Side-chain edits in a minibinder against a DUF302 domain-containing protein

This site on a DUF302 domain-containing protein posed a problem of charge. Aspartates and glutamates lined a helix and the neighbouring loops, interspersed with a few basic side chains and exposed backbone. Such groups are well solvated, and a binder that covers them has to make up for the water it displaces.

Target sequence: MSQLKRRVDLGFDEAIEKVTGTLKEQGFGVLTEIAVHDVLKKKIDVDFRRYQILGACNPKLAHRALSAQLEVGTLLPCNVVVYEDDGATVISAVDPEQMLPGDSEELKSLAAEVREQLAKAVAAV

Starting minibinder, a pair of helices in 66 residues: NPRLIALTELLGRNVKRAAERIEKYGALIRSGEADEEDRQNFRRAAREYKYYGKAFREAVRALRAQ

Backbone model:
């Protein structure tokens, strides 16, 4: 079973750099980034572990998904989270097979394809 | 304390890797060959060096106090 989550002995920002590269190799560009710890400190003055949400998108796969069902856009882009864990870093990608609505065989097939590519990107870090 | 030793070693490796990345991307910037992703990676490496440098010094102090 391909793994969507890894704990790596890399620093937080190095892990972001590397997974951004391995996602690109699988055709996923990082379109959005949210530094959750900065937002929480700024908005509600709480300290939180370094935690990044990356919104990764493969445009060809996104076009196929949206063409099959417009409401899929509520689930895009694919989130990959990177967070600090006791000096090491965790990288965890969404499982698109766990989130798709309905019974569309085209969307199920697409979700499996996306899952495999995300797993390859996580494995390659 | 074997856990503190292991954490200290991990932090030290992260300091060293950050320094290597600073040199890598710094050389691209100095040569005029850096794109925007390279400049962002330089900034990431600089933040890591500062962050893990502080954490490493704190861990070393904790080991010496035992």
């Amino acid at each position: 079973m391909s793994q969507l989550k890894r704990r790596v002995d890399l620093g937080f920002d190095e892990a972001i750099e590397k997974v951004t590269g391995t996602l690109k190799e699988q055709g996923f560009g990082v379109l959005t980034e949210i530094a959750v710890h900065d937002v929480l400190k700024k908005k509600i003055d709480v300290d939180f572990r370094r935690y990044q949400i990356l919104g990764a998108c493969n445009p060809k796969l996104a076009h196929r998904a949206l063409s099959a069902q417009l409401e899929v856009g509520t689930l895009l882009p694919c989130n990959v989270v990177v967070y600090e864990d006791d000096g090491a870093t965790v990288i965890s990608a969404v499982d698109p097979e766990q989130m798709l609505p309905g019974d569309s065989e085209e969307l199920k097939s697409l979700a499996a394809e996306v899952r495999e590519q995300l797993a390859k990107a996580v494995a390659a870090v | 304390n074997p856990r503190l030793i292991a954490l200290t070693e991990l932090l030290g490796r992260n300091v060293k890797r950050a320094a290597e990345r600073i040199e890598k991307y710094g050389a691209l910037i100095r040569s005029g060959e850096a794109d925007e992703e390279d400049r962002q990676n330089f900034r990431r490496a600089a933040r890591e060096y500062k962050y893990y440098g502080k954490a490493f010094r704190e861990a070393v102090r904790a080991l010496r106090a035992q």

All structures and effects on binding were predicted by computer, not measured. Each mutant was made from the best binder so far, called the parent, and compared with it. Edited residues always belonged to the binder.

Swapped into the parent, methionine in place of Arg17, alanine in place of Asn41 and asparagine in place of Arg47 severely impaired predicted binding. The arginines had formed salt bridges with target Glu14 and Asp13, respectively, and Asn41 had rested against target Glu17. No reliable pose emerged. Removing two positive charges opposite an acidic helix was a plausible cause, although no edit was tested alone.

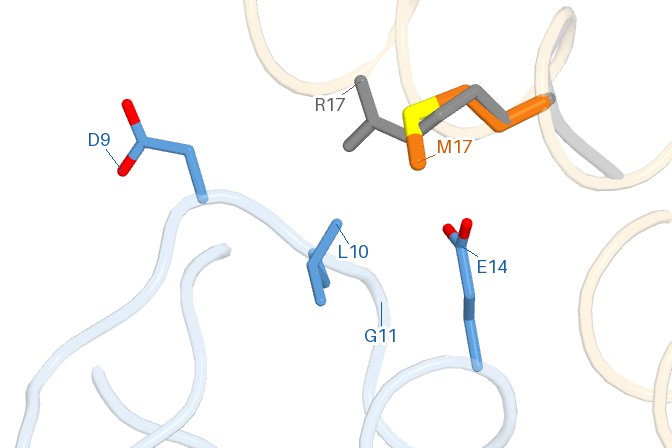
Methionine (orange) in place of Arg17 (gray), overlaid on the parent's pose near target Asp9 and Glu14 (blue). Only one of the repeated predictions is pictured each time, with dashes for its possible hydrogen bonds; a bond that most other predictions lack is treated as absent in the text.

The short version for asparagine in place of Leu7 and tyrosine in place of Arg21: much worse predicted binding. Leu7 had only grazed target Asp86 and Gly87, whereas Arg21 had lain across target Glu14 and paired with target Glu17. Tyrosine cannot form that salt bridge, which may explain why the mutant could not be placed with confidence.

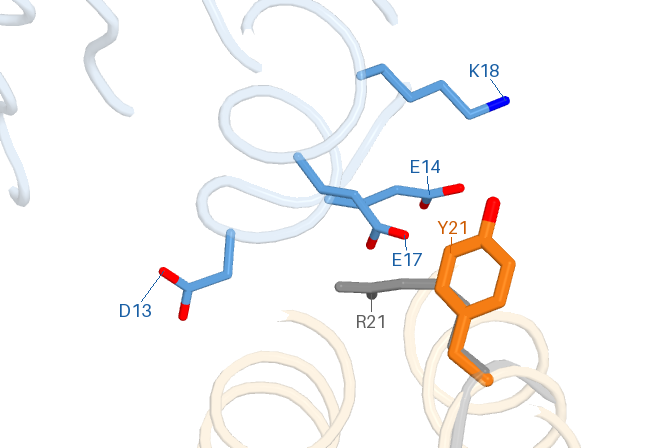
Tyrosine in place of Arg21, overlaid on the parent's pose near target Glu14 and Glu17.

With histidine in place of Arg17, asparagine in place of Gln40 and methionine in place of Glu48, the binder ranked far below the parent in predicted binding. Its position on the target became uncertain. Glu48 had accepted hydrogen bonds from the backbone of target Phe12, Asp13 and Glu14 and paired with target Arg50. A carboxylate suits the free amide groups at the start of a helix, and methionine presumably could not stand in. The Arg17 salt bridge was also removed, while Gln40 had been peripheral.

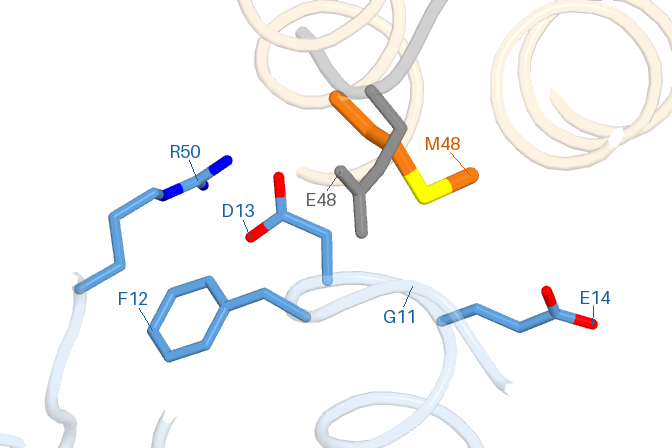
Methionine in place of Glu48, with target Gly11 through Glu14 and Arg50.

The next set was histidine in place of Arg21, histidine in place of Tyr25 and valine in place of Asn41; it was predicted to underperform the parent by a wide margin. All three original residues had converged on target Glu17, through a salt bridge, a hydrogen bond and packing, respectively. The shorter, largely neutral histidines probably served that acid poorly, though there was no dependable structure to inspect.

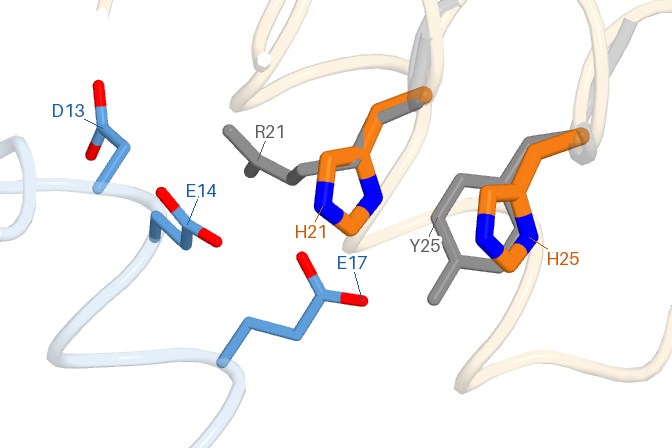
Histidines in place of Arg21 and Tyr25, overlaid on the parent's pose near target Glu14 and Glu17.

Lysine in place of Leu10, tyrosine in place of Arg21 and aspartate in place of Tyr51: a much worse predicted binder. Leu10 had sat against target Asp9, Gly87 and Ala88, and Tyr51 had hydrogen-bonded to target Glu84. The complex was too uncertain to read, but the Arg21 salt bridge was again forfeited, and aspartate may have been repelled by target Glu84.

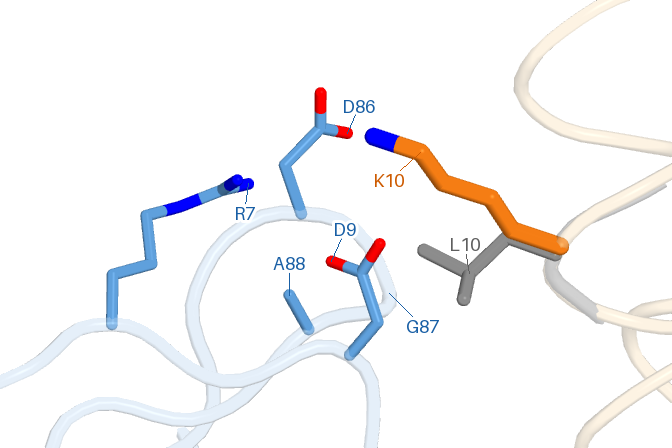
Lysine in place of Leu10, overlaid on the parent's pose near target Asp9, Asp86 and Gly87.

Introduced together, alanine in place of Glu33, aspartate in place of Glu48 and aspartate in place of Tyr52 sharply weakened modelled binding. Binder Glu33, in the loop, had no lasting partner. Glu48 had capped the target helix, and Tyr52 had hydrogen-bonded to target Arg50, Glu84 and the Phe12 backbone. Without a trustworthy pose, the contacts did not reveal what caused the drop.

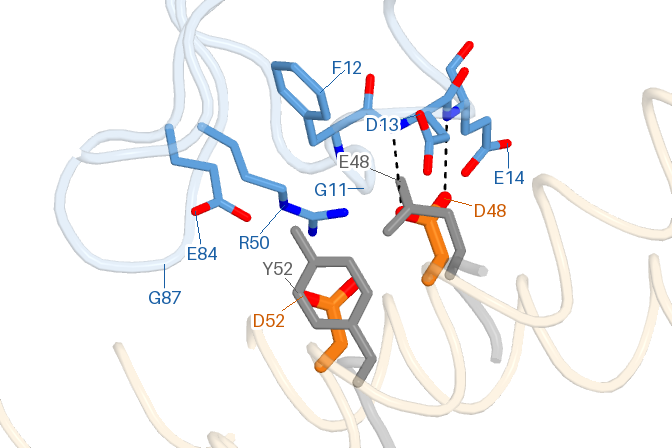
Aspartates in place of Glu48 and Tyr52, with target Phe12, Asp13, Arg50 and Glu84.

For histidine in place of Arg17 and tryptophan in place of Tyr51, the short version was a steep drop in predicted binding. Arg17 had reached both the Asp9 backbone and the Glu14 carboxylate of the target, a difficult span for histidine. Tryptophan lacked the hydroxyl that Tyr51 had offered target Glu84. Either could have mattered, and no convincing complex was obtained.

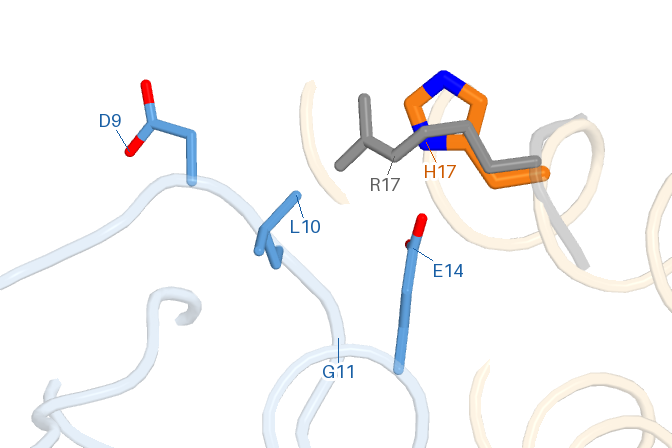
Histidine in place of Arg17, with target Asp9, Leu10 and Glu14.

With arginine in place of Leu10, aspartate in place of Glu48 and aspartate in place of Tyr52, the binder ranked far above the parent in predicted binding. Where leucine had only packed, Arg10 formed a salt bridge and a backbone hydrogen bond with target Asp86, despite the nearby target Arg7. Binder Arg3 and Leu7 also engaged that aspartate. Asp48 still bonded to the backbone of target Asp13 and Glu14 and paired with target Arg50. Asp52 traded the tyrosine's hydrogen bonds for a salt bridge to the same arginine, close to the like charge of target Glu84, which lost its bond to binder Tyr51.

The same two aspartates had fared badly alongside alanine in place of Glu33, so Arg10 plausibly made the difference, though the comparison did not strictly isolate it. This mutant became the parent, carrying all three edits forward.

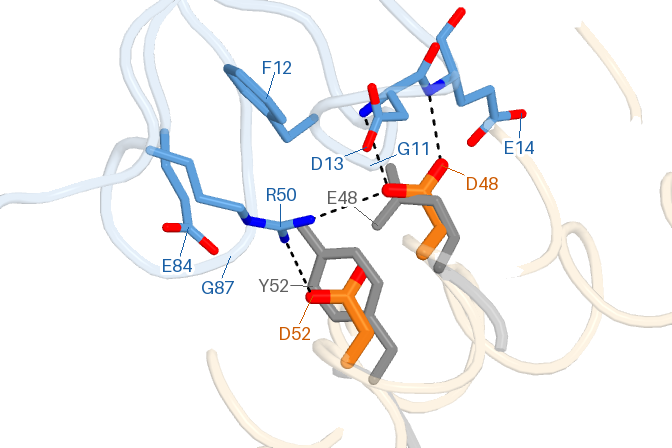
Aspartates in place of Glu48 and Tyr52, with target Asp13, Glu14, Arg50 and Glu84.

Threonine in place of Arg13, valine in place of Asn41 and aspartate in place of Tyr51 made a set computed to fall well short of the new parent. Arg13 had paired with target Asp9, while Asn41 and Tyr51 had leaned on target Glu17 and Arg50. The pose was unresolved. Besides the lost salt bridge, another acid beside binder Asp48 and Asp52 may have concentrated too much negative charge.

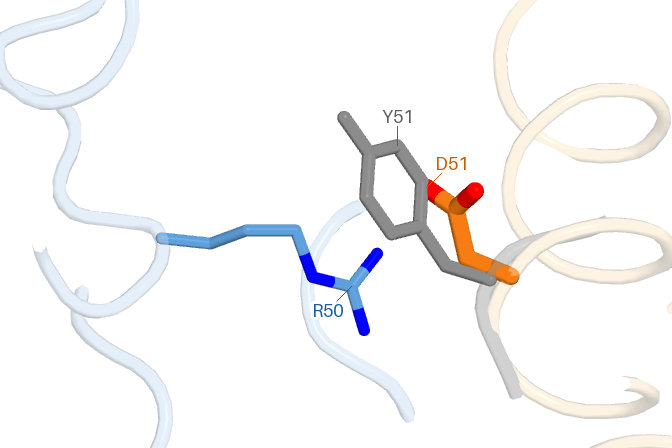
Aspartate in place of Tyr51, overlaid on the parent's pose beside target Arg50.

Asparagine in place of Arg13 and histidine in place of Arg17: a worse predicted binder. The salt bridges to target Asp9 and Glu14 both disappeared. Asn13 found no steady partner and His17 merely brushed target Glu14, suggesting that the replacements lacked the reach and charge to engage these acids.

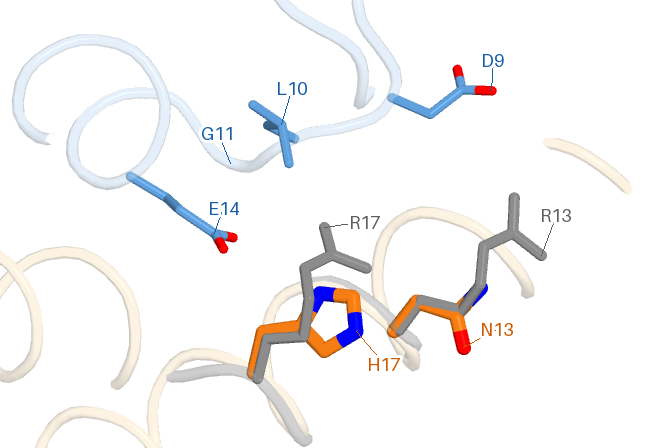
Asparagine in place of Arg13 and histidine in place of Arg17, with target Asp9 and Glu14.

Swapped into the parent, threonine in place of Asn14, histidine in place of Arg21 and histidine in place of Arg47 greatly reduced expected binding. Asn14 had hydrogen-bonded to the backbone of target Gly11 and Gly87, linking two loops, and the arginines had paired with target Glu17 and Asp13. Disturbing both binder helices at once may be why no credible pose remained.

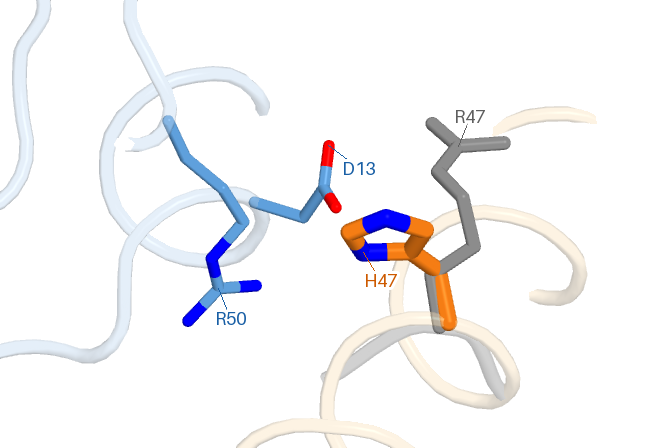
Histidine in place of Arg47, overlaid on the parent's pose near target Asp13 and Arg50.

In short, asparagine in place of Arg13, isoleucine in place of Tyr25 and isoleucine in place of Asp48 made predicted binding much worse. The edits removed polar partners of target Asp9, Glu17 and Arg50, and the binder could not be positioned reliably. Like methionine earlier, isoleucine at position 48 presumably left the target's backbone amides unsatisfied.

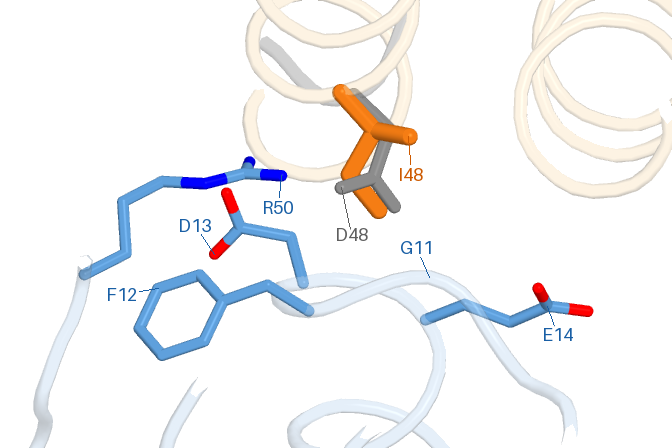
Isoleucine in place of Asp48, overlaid on the parent's pose near target Asp13, Glu14 and Arg50.

With alanine in place of Glu9, histidine in place of Asn14 and threonine in place of Asp38, predicted binding stood about level with the parent, which was kept. Binder positions 9 and 38 made no steady contact before or after. His14 retained the bond to target Gly87 and exchanged the one to target Gly11 for one to target Asp9, apparently an even trade.

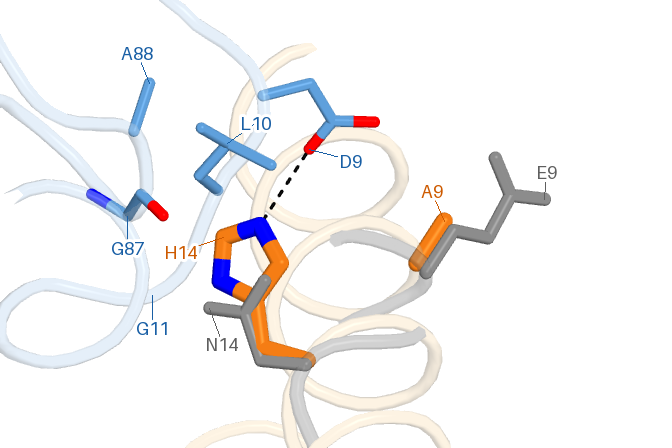
Histidine in place of Asn14 and alanine in place of Glu9, with target Asp9, Gly11 and Gly87.

The pair of glutamine in place of Ala27 and glycine in place of Ala34 was predicted roughly to match the parent and was not carried forward. Neither position, one in the first helix and one in the loop, steadily touched the target with either residue.

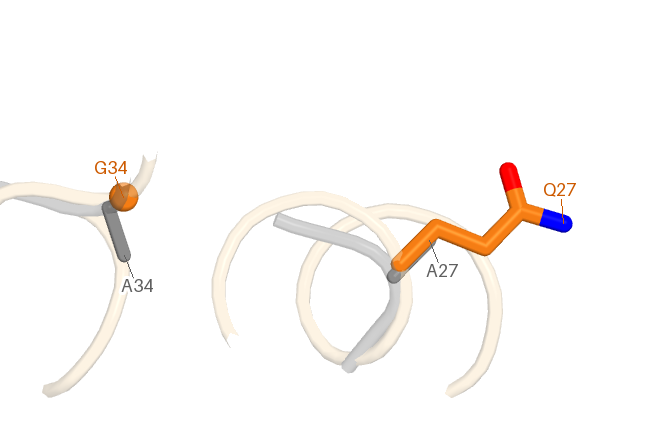
Glutamine in place of Ala27 and glycine in place of Ala34, with no target residue near enough to draw.

Alanine in place of Arg17, glutamate in place of Asp48 and phenylalanine in place of Tyr51: essentially no change in predicted binding. Ala17 gave up the salt bridge to target Glu14, while the longer Glu48 added contact with target Gly11 and a bond to the target's Phe12 backbone. Phe51 lay against target Arg50 as tyrosine had. Either gains offset losses or Arg17 was dispensable here. The parent stayed.

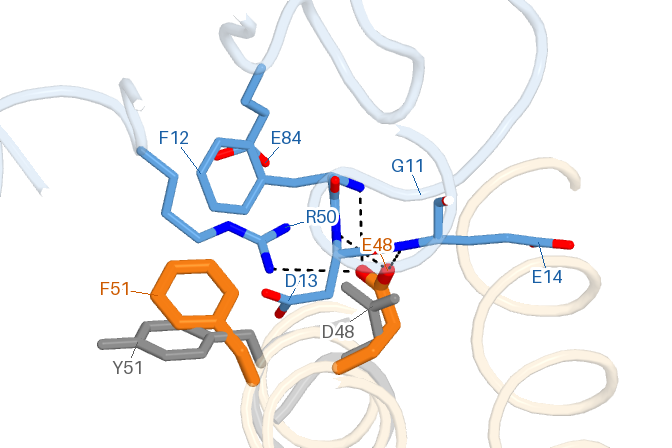
Glutamate in place of Asp48 and phenylalanine in place of Tyr51, with target Phe12, Asp13 and Arg50.

Placed in the parent, isoleucine in place of Thr8, histidine in place of Asn14 and arginine in place of Gln40 left modelled binding about the same and were not retained. His14 again bonded to target Asp9 and Gly87. Neither Ile8 nor Arg40 held a contact, suggesting that extra positive charge did little without a partner.

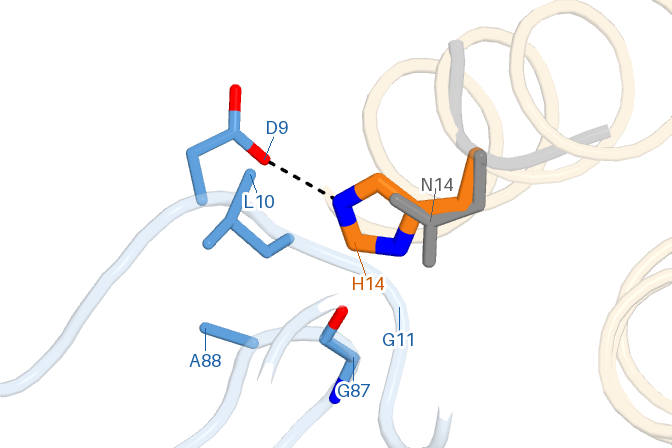
Histidine in place of Asn14, with target Asp9, Leu10, Gly11 and Gly87.

The short version for tyrosine in place of Leu7 and glutamate in place of Asp52: worse expected binding. Tyr7 kept leucine's contact with target Asp86 and added target Gly87. Glu52 still paired with target Arg50, but binder Asp48 lost its own bridge to that arginine. The longer acid may have upset the shared arrangement, although the bulkier Tyr7 could also have contributed.

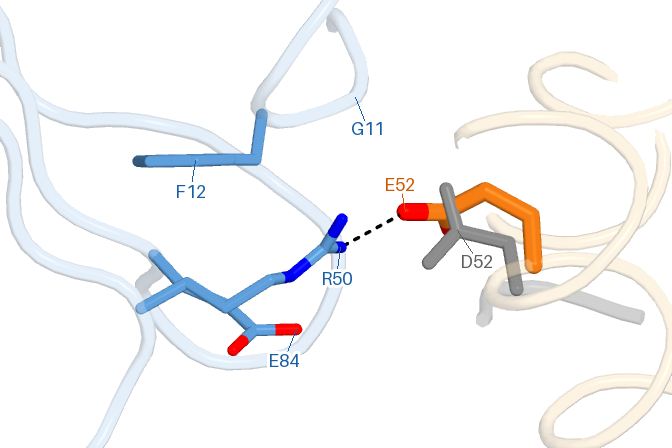
Glutamate in place of Asp52, with target Arg50 and Glu84.

With threonine in place of Tyr51 and histidine in place of Phe56, the binder ranked above the parent in predicted binding, and both edits were kept. Thr51 touched target Arg50 as the ring had, and position 56 had no steady contact either way. Binder Arg10 gained packing against target Asp9, while binder Arg17 lost it against target Leu10. These small shifts did not explain the gain.

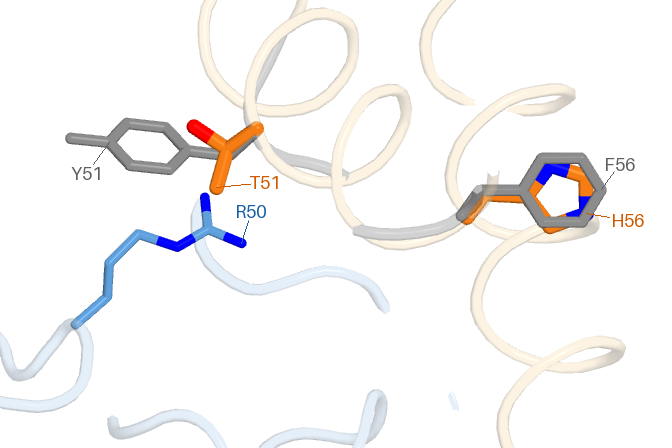
Threonine in place of Tyr51 and histidine in place of Phe56, with target Arg50.

That mutant was the best of the series and was predicted to bind far better than the start, differing from it by Arg10, Asp48, Thr51, Asp52 and His56.

Final sequence: NPRLIALTERLGRNVKRAAERIEKYGALIRSGEADEEDRQNFRRAARDYKTDGKAHREAVRALRAQ

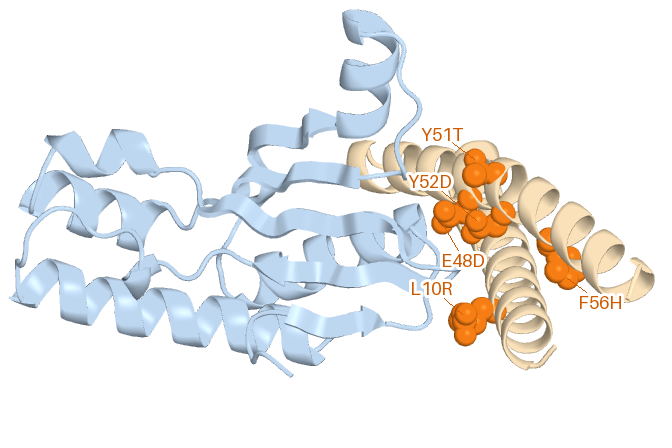
The final complex, with the target pale blue, the binder pale orange and side chains that differ from the start as orange spheres.

Overall, the predictions favored a binder that met the target's acids with well-placed arginines: positions 3 and 10 for target Asp86, 13 for target Asp9, 17 for target Glu14, 21 for target Glu17, 44 for target Glu33 and 47 for target Asp13. Binder Tyr25 and Asn41 completed the patch around target Glu17, and either asparagine or histidine at position 14 bonded to the target's loops. The predictions also favored an acid of either length at position 48 to cap the target helix and, in combination with binder Arg10, aspartate at 52 to share target Arg50. Neutral tyrosine, phenylalanine or threonine served at 51, with threonine ranking highest when accompanied by binder His56.

The features to avoid, all inferred from combined edits, were hydrophobic residues at 48, aspartate at 51, replacement of binder Arg21, loss of two interface arginines together and possibly glutamate at 52. Edits confined to positions away from the interface left predicted binding about where it was.